# Side-chain swaps in a minibinder against an N-acetyltransferase

Target N-acetyltransferase: MLTAPAPAINRVPYTNTRDMNTTPSSPSAAPAPLSLRPFRPADDAPALRRWITTRAELVTWAGPAFTWPLDDAQLTAYAAEPDRHTWTAVSPDGRPLGHISVRGTRLGRVLIAPEARGRGLGETLLTLAVARAFDELGLPSLDLGVYTHNTAAVRLYEKLGFRTEQVLEDVEEVDGVLWSALQMRLTAPDR

Starting binder: NPILDFLIGKYVYLYAIKKEVEREIYILKEELGESASKEEKELREVLEMIEEVKEEMRKYPEY

Co-folded model of the target and the binder:
Amino acid sequence: MLTAPAPAINRVPYTNTRDMNTTPSSPSAAPAPLSLRPFRPADDAPALRRWITTRAELVTWAGPAFTWPLDDAQLTAYAAEPDRHTWTAVSPDGRPLGHISVRGTRLGRVLIAPEARGRGLGETLLTLAVARAFDELGLPSLDLGVYTHNTAAVRLYEKLGFRTEQVLEDVEEVDGVLWSALQMRLTAPDR
Amino acid sequence: NPILDFLIGKYVYLYAIKKEVEREIYILKEELGESASKEEKELREVLEMIEEVKEEMRKYPEY
């Protein structure tokens, strides 16, 4: 008998909710602020571990998927999971600034390096990953989970067209506090 | 993931049952001054089922 899977609680790490930076458009050929490449555990895991410094941050990022403390062995196994596509977001000079993953149709593990937050890069990262999912992977939709107190992430997902389908009330307990999660979906555009 | 979708649906269903039974207990005890032993047993059973679903959901962790 198939057993119930653990909660698919996906979160965008806390980003600046008031990031109102607008950059004037220019006809110059400025490089894109981020691009995606495959996650390479040997090269990228140490940076990812530096970005996540507490148990609460780990649960926010990945729900119950990992055990605190996070280590390179866990990240290597994670990257090797079947049907998982995992990317490092890099600056134009190749510096790792973020992380994202899709397994099947489930989008998650969204993270921007702490030093890069507040610059609108979370939206850029998600836009790139959604395009990869629909245009390269041919997925019919994406789904995700997000904790309700992560209001910046919820707003960002809603801005990108994700709609809430279910609420998992009190699905996680962190430091004596019950957390609820939204289950959201974005359908690929008609062709 | 059809397994995860099934578990999410089951969690939502069981949590709705939990809330309904809790409301019944509140009405019986706080509004009517009556015992709610049967309903309290039901609540314990639903809470156990919710914990089982949460444990199974942890096997399919997604962000």
């Amino acid at each position: 008998m198939l057993t119930a899977p653990a909660p698919a609680i996906n979160r965008v790490p806390y980003t600046n909710t008031r990031d109102m930076n607008t950059t004037p458009s220019s006809p110059s050929a400025a490089p894109a602020p981020l691009s995606l490449r495959p996650f390479r555990p040997a090269d990228d895991a140490p940076a990812l571990r530096r970005w996540i410094t507490t148990r609460a941050e780990l649960v926010t990022w990945a729900g119950p998927a990992f055990t605190w403390p996070l280590d390179d062995a866990q990240l290597t196994a994670y990257a090797a999971e079947p049907d998982r596509h995992t990317w490092t977001a890099v600056s134009p000079d190749g510096r790792p600034l973020g992380h994202i993953s899709v397994r099947g149709t489930r989008l998650g593990r969204v993270l921007i390096a702490p030093e890069a937050r507040g610059r609108g890069l979370g939206e850029t990262l998600l836009t790139l990953a959604v395009a990869r999912a629909f245009d390269e992977l041919g997925l019919p939709s994406l789904d995700l989970g997000v904790y309700t107190h992560n209001t910046a992430a919820v707003r960002l997902y809603e801005k990108l067209g994700f709609r809430t389908e279910q609420v998992l009330e009190d699905v996680e307990e962190v430091d004596g506090v019950l957390w609820s999660a939204l289950q959201m979906r974005l359908t690929a555009p008609d062709r | 993931n059809p397994i995860l979708d099934f578990l999410i649906g089951k969690y939502v269903y069981l949590y709705a049952i939990k809330k309904e039974v809790e409301r019944e207990i509140y009405i019986l005890k706080e509004e009517l001054g009556e015992s709610a032993s049967k309903e309290e047993k039901e609540l314990r059973e639903v809470l156990e089922m919710i914990e089982e679903v949460k444990e199974e959901m942890r096997k399919y962790p997604e962000y």

All structures, and all verdicts on whether a swap helped, hurt or left binding unchanged, were computed rather than measured.

## 1. Arg58→His

Once Arg58→His was introduced in helix 2, the design became a tighter binder in the prediction. Both side chains rested against the target's Pro64, so that contact did not explain the gain. The binder shifted on the target, and the compact ring may have allowed a better seating than the long, charged arginine. This candidate became the parent sequence.

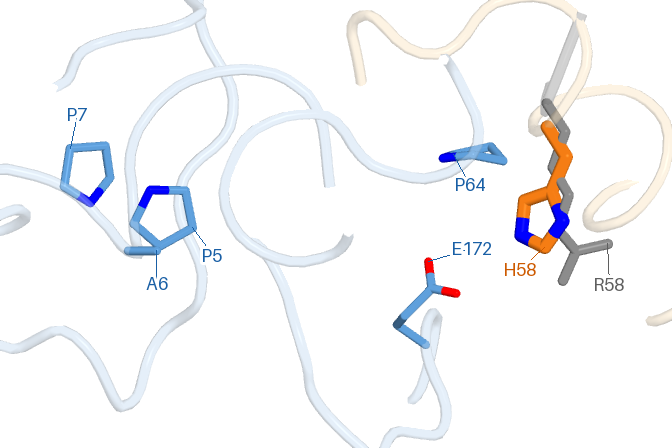
Arg58→His near the target's Pro64 and Glu172, with the old side chain gray, the new one orange and target residues blue. Dashes in these pictures mark polar contacts in a single prediction; the text goes by what most predictions agree on, which may be fewer bonds.

## 2. Ser35→Asp and Pro61→Val

When the binder underwent Ser35→Asp and Pro61→Val, its complex was predicted to form more readily. Loop position 35 had no lasting target contact either way. In the C-terminal tail, Pro61 had lain against the target's Pro64 and Ala65 and made a backbone hydrogen bond to Arg109, whereas valine only grazed Arg106.

The gains appeared in helix 1, where Leu4 met the target's Arg106, Asp5 formed a salt bridge with Arg185, and Ile8 reached Gln166. Removing the rigid proline may have let the binder settle, though neither swap was tested alone. Both were carried forward.

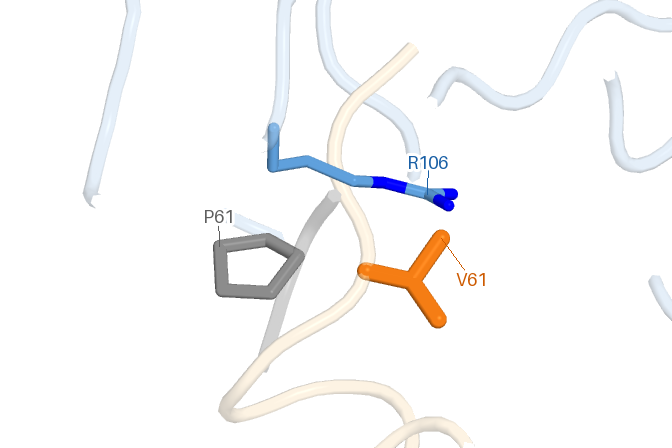
Pro61→Val beside the target's Arg106, with the old binder laid onto the new pose.

## 3. Lys54→His and Glu62→Asp

Against the parent sequence, Lys54→His with Glu62→Asp gave much weaker predicted binding. His54, in helix 2, kept lysine's contact with the target's Val171 and added a hydrogen bond to its backbone. In the tail, Asp62 retained glutamate's salt bridges to the target's Arg84 and Arg109 but lost the backbone pairing with Gly145.

The binder's Tyr63 also left the target's Ala62, and Ile8 left Leu168. The shorter acid may have pulled the tail out of position to reach the same arginines, although His54 could have contributed. The candidate was dropped.

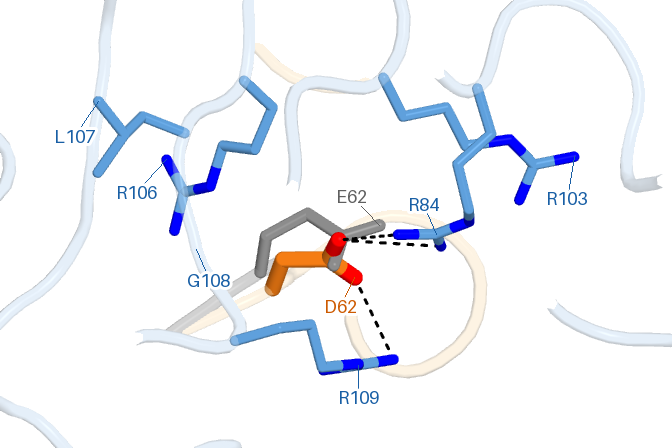
Glu62→Asp among the target's Arg84, Arg106 and Arg109.

## 4. Lys54→Phe and Tyr63→Trp

With Lys54→Phe and Tyr63→Trp introduced, the design became a far weaker predicted binder and was discarded. No reliable pose emerged. In the parent sequence, the terminal Tyr63 had nestled among the target's Ala62, Gly63, Gly145, Val146, Tyr147 and Ala181, pairing its backbone with that of Arg109. Tryptophan may have been too large for this pocket, but the phenylalanine replacing Lys54 at the target's Val171 was also a possible cause.

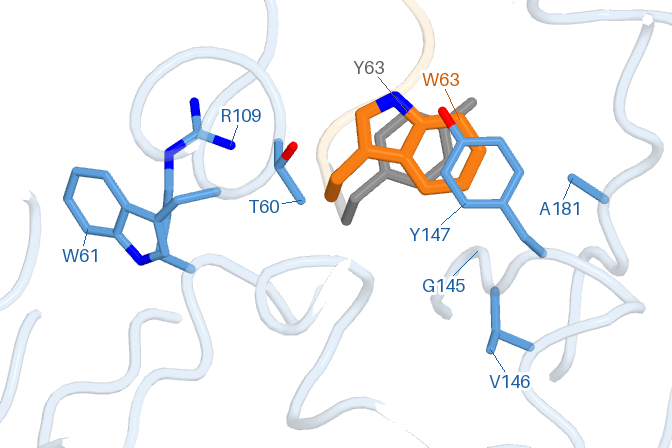
Tyr63→Trp with the target's Trp61, Arg109, Gly145 and Tyr147.

## 5. Glu20→Gln

After Glu20→Gln, the complex was expected to form about as readily as before. Neither side chain at this helix 1 position held a contact with the target, which probably explained why removing the charge mattered so little. The parent sequence was retained.

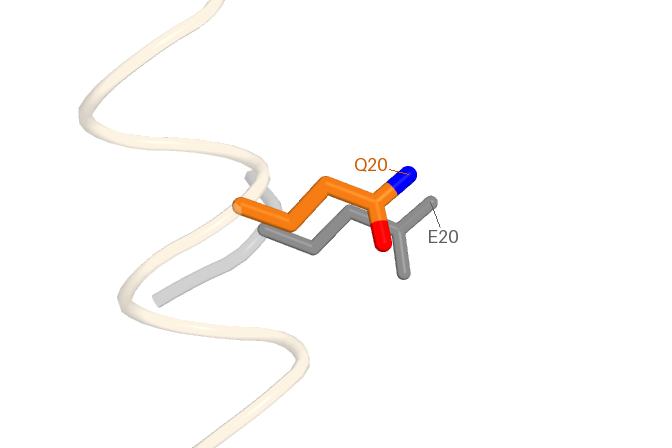
Glu20→Gln, with no target residue close enough to draw.

## 6. Tyr15→His and Val61→Gln

Compared with the parent sequence, Tyr15→His plus Val61→Gln was roughly equivalent in predicted binding. Tyr15, in helix 1, had leaned on the target's Glu169 and Asp170 and hydrogen-bonded to the latter. Histidine gave up Asp170 but bonded to the Glu169 backbone. Gln61 turned valine's glancing contact with the target's Arg106 into a hydrogen bond. Either both swaps were tolerated or their effects offset each other, and neither was kept.

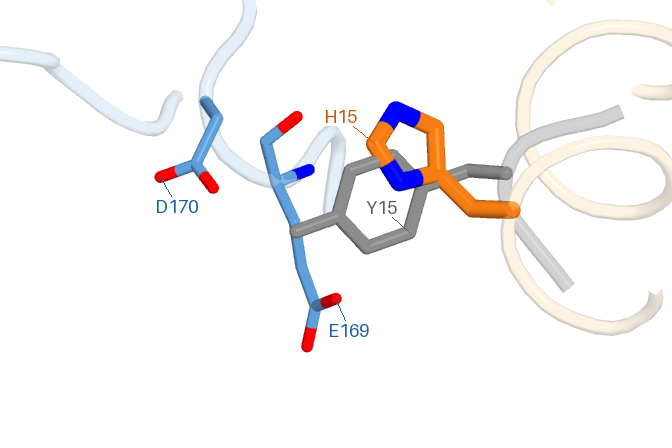
Tyr15→His beside the target's Glu169 and Asp170.

## 7. Leu4→Ile and Tyr63→Leu

Once Leu4→Ile and Tyr63→Leu were in place, the design became a much weaker binder in the model. Ile4 lost leucine's contact with the target's Arg106. Leu63 only skimmed the pocket that tyrosine had filled and no longer paired with the target's Arg109 backbone. The neighbouring Glu62 gained packing against Arg109 but lost its backbone bond to Gly145. A branched aliphatic group seemed a poor substitute for the flat ring, though the swaps were not separated here. Both were rejected.

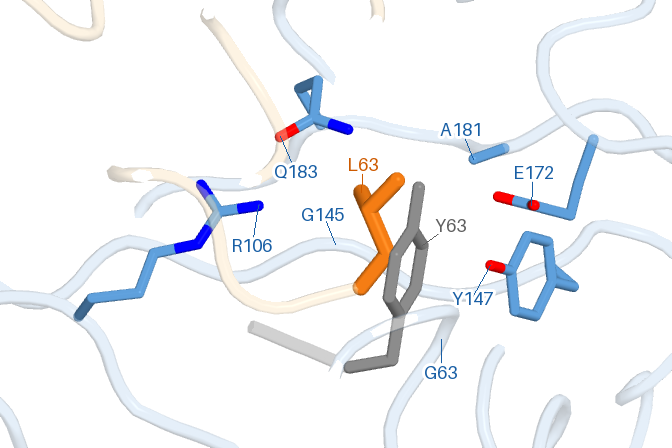
Tyr63→Leu near the target's Gly63, Gly145, Tyr147 and Gln183.

## 8. Asp5→Asn and Tyr63→Thr

When the binder took on Asp5→Asn and Tyr63→Thr, the complex was predicted to form far less readily. The model could not place it with confidence. Asparagine lacked the charge behind Asp5's salt bridge to the target's Arg185, and threonine offered a hydroxyl without tyrosine's reach or ring. Either loss could have mattered, and the parent sequence stood.

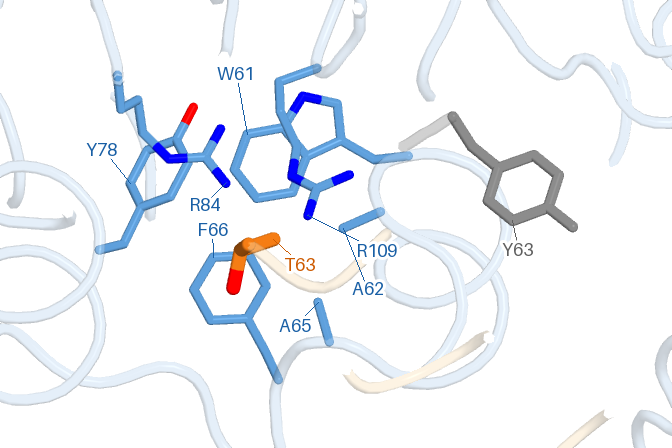
Tyr63→Thr near the target's Trp61, Ala62 and Arg109, with the variant laid onto the earlier pose.

## 9. Tyr63→Leu

Set against the parent sequence, Tyr63→Leu alone was much weaker in predicted binding. The pose moved, and Leu63 abandoned the pocket for a backbone pairing with the target's Ile9. The binder's Glu62 again lost its bond to the target's Gly145. This swap was therefore sufficient for a loss like that of candidate 7, suggesting that tyrosine anchored the whole tail. It was not adopted.

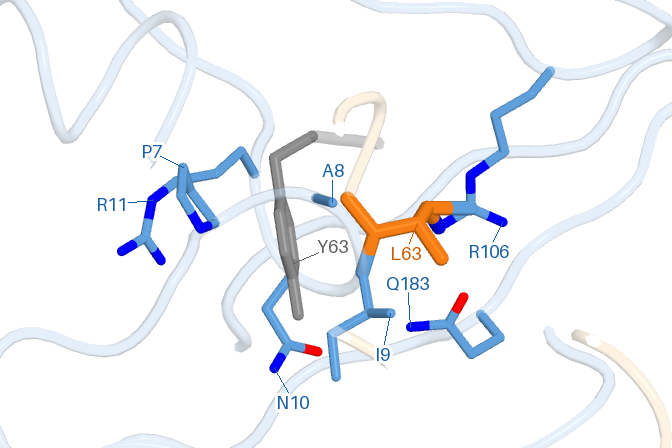
Tyr63→Leu near the target's Ile9 and Arg106, with the old binder laid onto the new pose.

## 10. Lys59→Arg and Glu62→Arg

With Lys59→Arg and Glu62→Arg, the design became a far weaker predicted binder, lacking any dependable pose. Lys59, in helix 2, had only brushed the target's Arg103, and its replacement kept the charge. The reversal at position 62 was the likelier cause, since it put a positive group where glutamate had paired with the target's Arg84 and Arg109. The candidate was set aside.

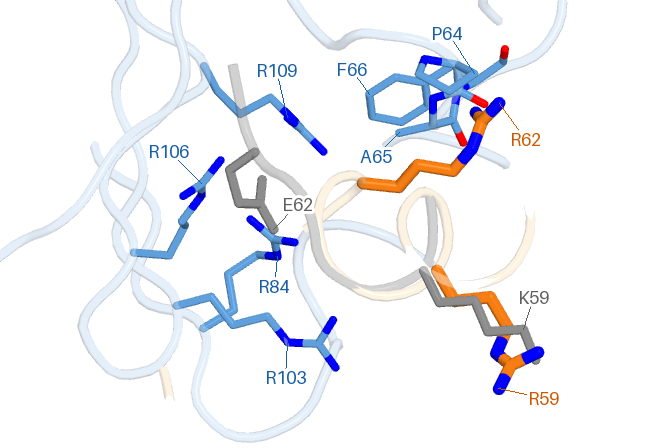
Glu62→Arg and Lys59→Arg near the target's Arg84, Arg103, Arg106 and Arg109, with the variant laid onto the earlier pose.

## 11. Leu4→Tyr and Glu62→Tyr

After Leu4→Tyr and Glu62→Tyr, the complex was expected to form less readily. Tyr4 kept the contact with the target's Arg106 and added one with Met1. Tyr62 lost glutamate's salt bridges and backbone bonds, merely grazing the target's Arg103.

As the pose shifted, the binder's Tyr63 lost the target's Ala62 and its backbone pairing with Arg109, and Ile8 lost Leu168. A neutral ring apparently could not hold the tail among the arginines as an acid had. Neither swap was retained.

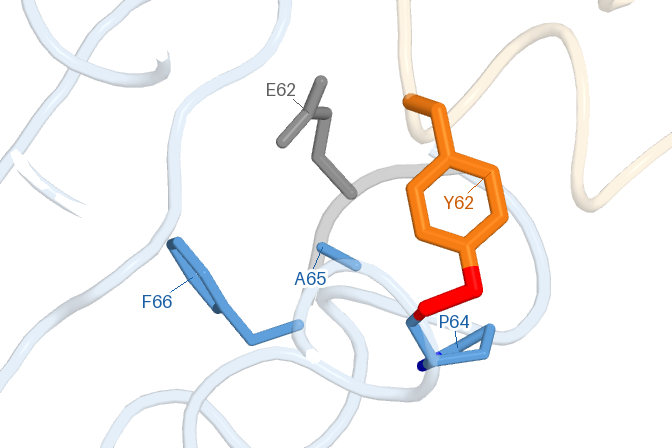
Glu62→Tyr near the target's Pro64, Ala65 and Phe66, with the old binder laid onto the new pose.

## 12. Ile8→Asn and Tyr63→Phe

Relative to the parent sequence, Ile8→Asn with Tyr63→Phe was far weaker in the prediction, and no convincing pose was found. Ile8 had sat against the target's Gln166, Leu168 and Gln183, a strand surface where polar asparagine would offer less hydrophobic cover. Phenylalanine removed only tyrosine's hydroxyl, but the paired swap left that group's importance unresolved. The candidate was dropped.

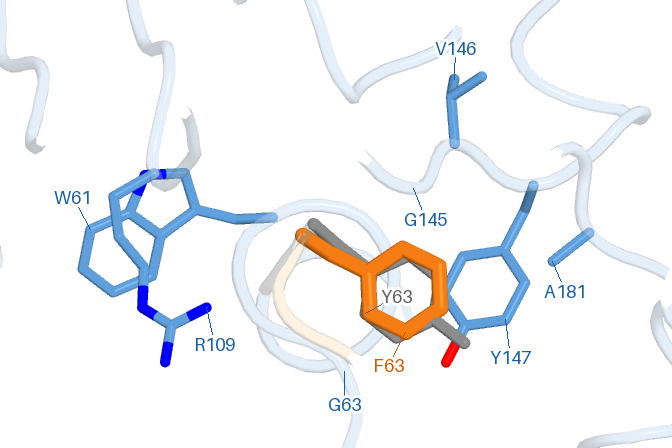
Tyr63→Phe with the target's Trp61, Gly145, Val146 and Tyr147.

## 13. Val12→Leu

Once Val12→Leu was introduced in helix 1, the design was predicted to be neither a tighter nor a weaker binder. Leucine settled against the target's Gln166 and Leu168, which valine had only just reached. However, the salt bridges from the binder's Asp5 to the target's Arg185 and from Lys19 to Glu169 disappeared, perhaps cancelling the better packing. Valine stayed.

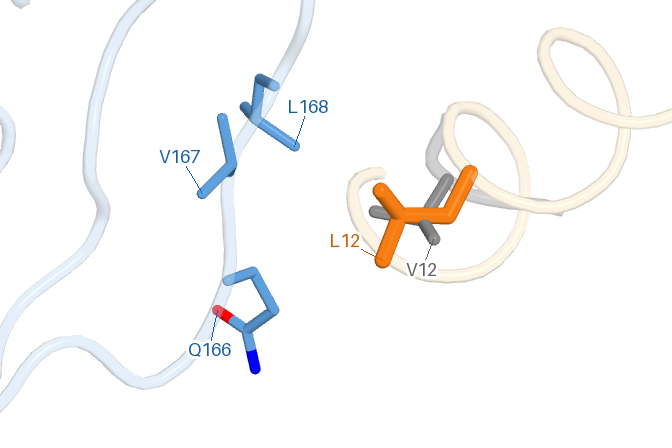
Val12→Leu against the target's Gln166, Val167 and Leu168.

## 14. Tyr15→Lys and Tyr63→Ile

When the binder underwent Tyr15→Lys and Tyr63→Ile, the modelled complex formed much less readily. Lys15 kept the target's Glu169 and lost Asp170, as histidine had in candidate 6 without an overall penalty. That pointed toward Ile63, which stayed in the pocket, bonded to the target's Arg109 and touched Trp61, but no longer reached Val146 or Ala181. Partial filling seemed insufficient, and the parent sequence was unchanged.

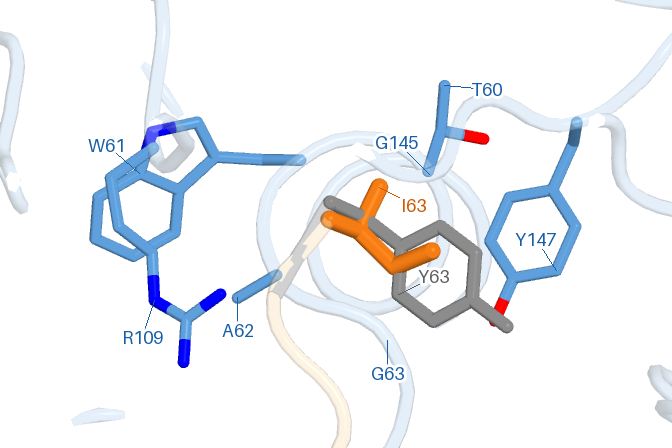
Tyr63→Ile among the target's Trp61, Ala62, Arg109 and Tyr147.

## 15. Lys19→Gln and Lys54→Glu

Against the parent sequence, Lys19→Gln plus Lys54→Glu gave far weaker predicted binding, with no trustworthy pose. Glutamine could not reproduce Lys19's salt bridge from helix 1 to the target's Glu169. Glu54 put an acid where lysine had met Val171, in a target stretch that also carried Glu169, Asp170 and Glu172. Repulsion was plausible, especially as candidate 13 had lost the Lys19 bridge without a net cost. Both swaps were discarded.

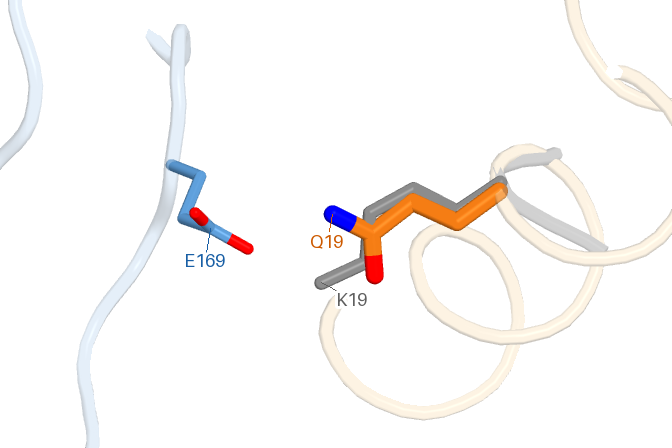
Lys19→Gln beside the target's Glu169, with the variant laid onto the earlier pose.

## 16. Lys41→Ala and Val61→Leu

With Lys41→Ala and Val61→Leu introduced, the design became a tighter predicted binder. Position 41, in helix 2, had no persistent target contact before or after. Where valine had brushed the target's Arg106, the longer Leu61 lay against hydrophobic Leu168. The binder's His58 also gained a hydrogen bond to the target's Glu172, and Tyr63 added a backbone hydrogen bond to Arg109. Leucine was the more likely contributor, though alanine might have stabilized the helix. This became the new parent sequence.

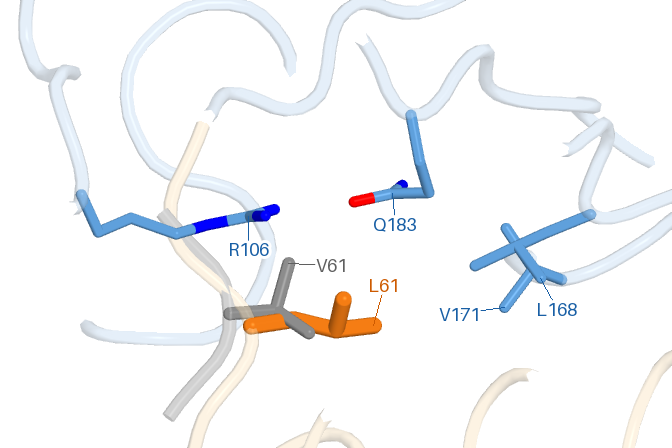
Val61→Leu with the target's Arg106, Leu168, Val171 and Gln183.

## 17. His58→Arg and Leu61→Glu

After His58→Arg and Leu61→Glu, the complex was predicted to form less readily. Arg58 turned the hydrogen bond with the target's Glu172 into a salt bridge but left Pro64. Glu61 gave up the target's Leu168 and only skimmed Arg106, while the binder's Tyr63 lost its newly gained bond to Arg109. The added charges apparently did not repay the lost packing, consistent with histidine's advantage in candidate 1. The parent sequence was kept.

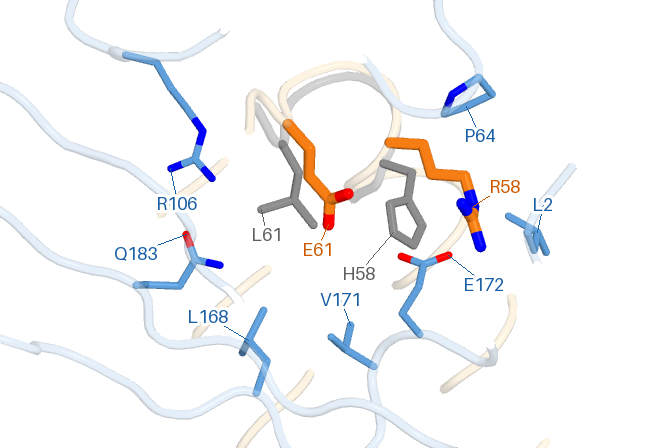
His58→Arg and Leu61→Glu near the target's Pro64, Arg106, Leu168 and Glu172.

## 18. Tyr63→Lys

Compared with the parent sequence, Tyr63→Lys was much weaker in predicted binding and could not be placed reliably. A flexible, charged chain probably could not replace the ring's broad contact with the pocket, and the target's nearby Arg109 may have repelled it. Tyrosine was retained.

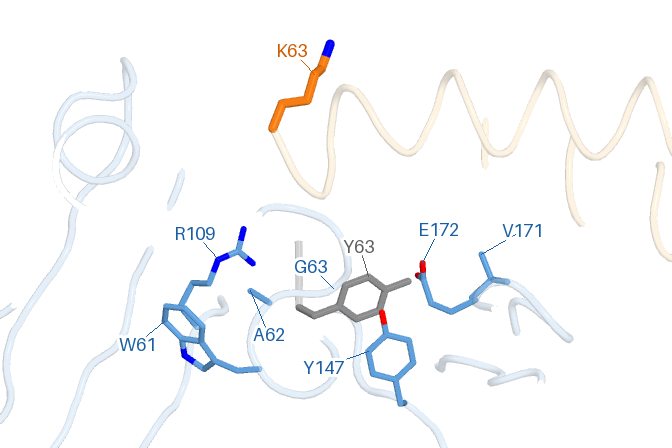
Tyr63→Lys near the target's Trp61, Arg109 and Tyr147, with the variant laid onto the earlier pose.

## What the predictions favored

Candidate 16 was the best overall, carrying Ser35→Asp, Lys41→Ala, Arg58→His and Pro61→Leu relative to the start. It had far stronger predicted binding than the starting design and a confidently modelled interface.

Final binder: NPILDFLIGKYVYLYAIKKEVEREIYILKEELGEDASKEEAELREVLEMIEEVKEEMHKYLEY

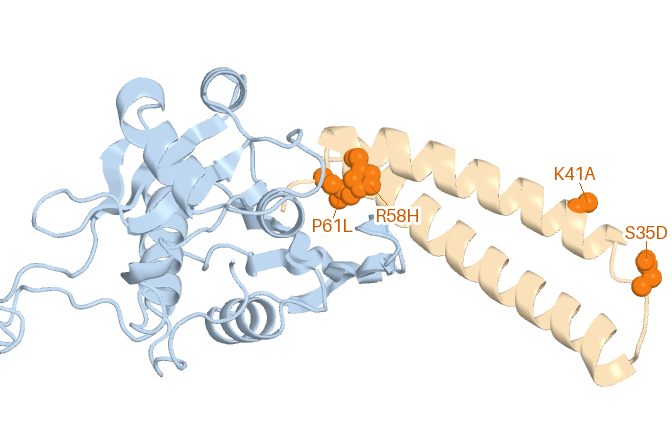
The final complex, with the target pale blue, the binder pale orange and side chains that differ from the start shown as orange spheres.

The predictions favored a tail anchored by tyrosine at binder position 63, in the target pocket around Gly145, Val146 and Tyr147, and glutamate at 62, paired with the target's Arg84 and Arg109. Every candidate that altered either fared worse, although only leucine and lysine at 63 were tested alone. Just upstream, the best models had leucine at 61 against the target's Leu168 and histidine at 58 between Pro64 and Glu172.

Along the helices, the favored design covered the target's Leu168 with Ile8, Tyr11 and Met57, and set Leu4 against Arg106. Its charges complemented the target's, with Asp5 at Arg185 and Lys19 at Glu169, while Tyr11 and Tyr15 hydrogen-bonded to the acidic loop. Lys54, on the target's Val171, was best left alone, though it was only ever changed in pairs. Binder positions 12 and 20, and possibly 15, tolerated modest changes.

The predictions argued against putting an aliphatic or charged residue at binder position 63, shortening or removing the acid at 62, placing an acid near the target's acidic loop, or trading packing at 58 and 61 for charge.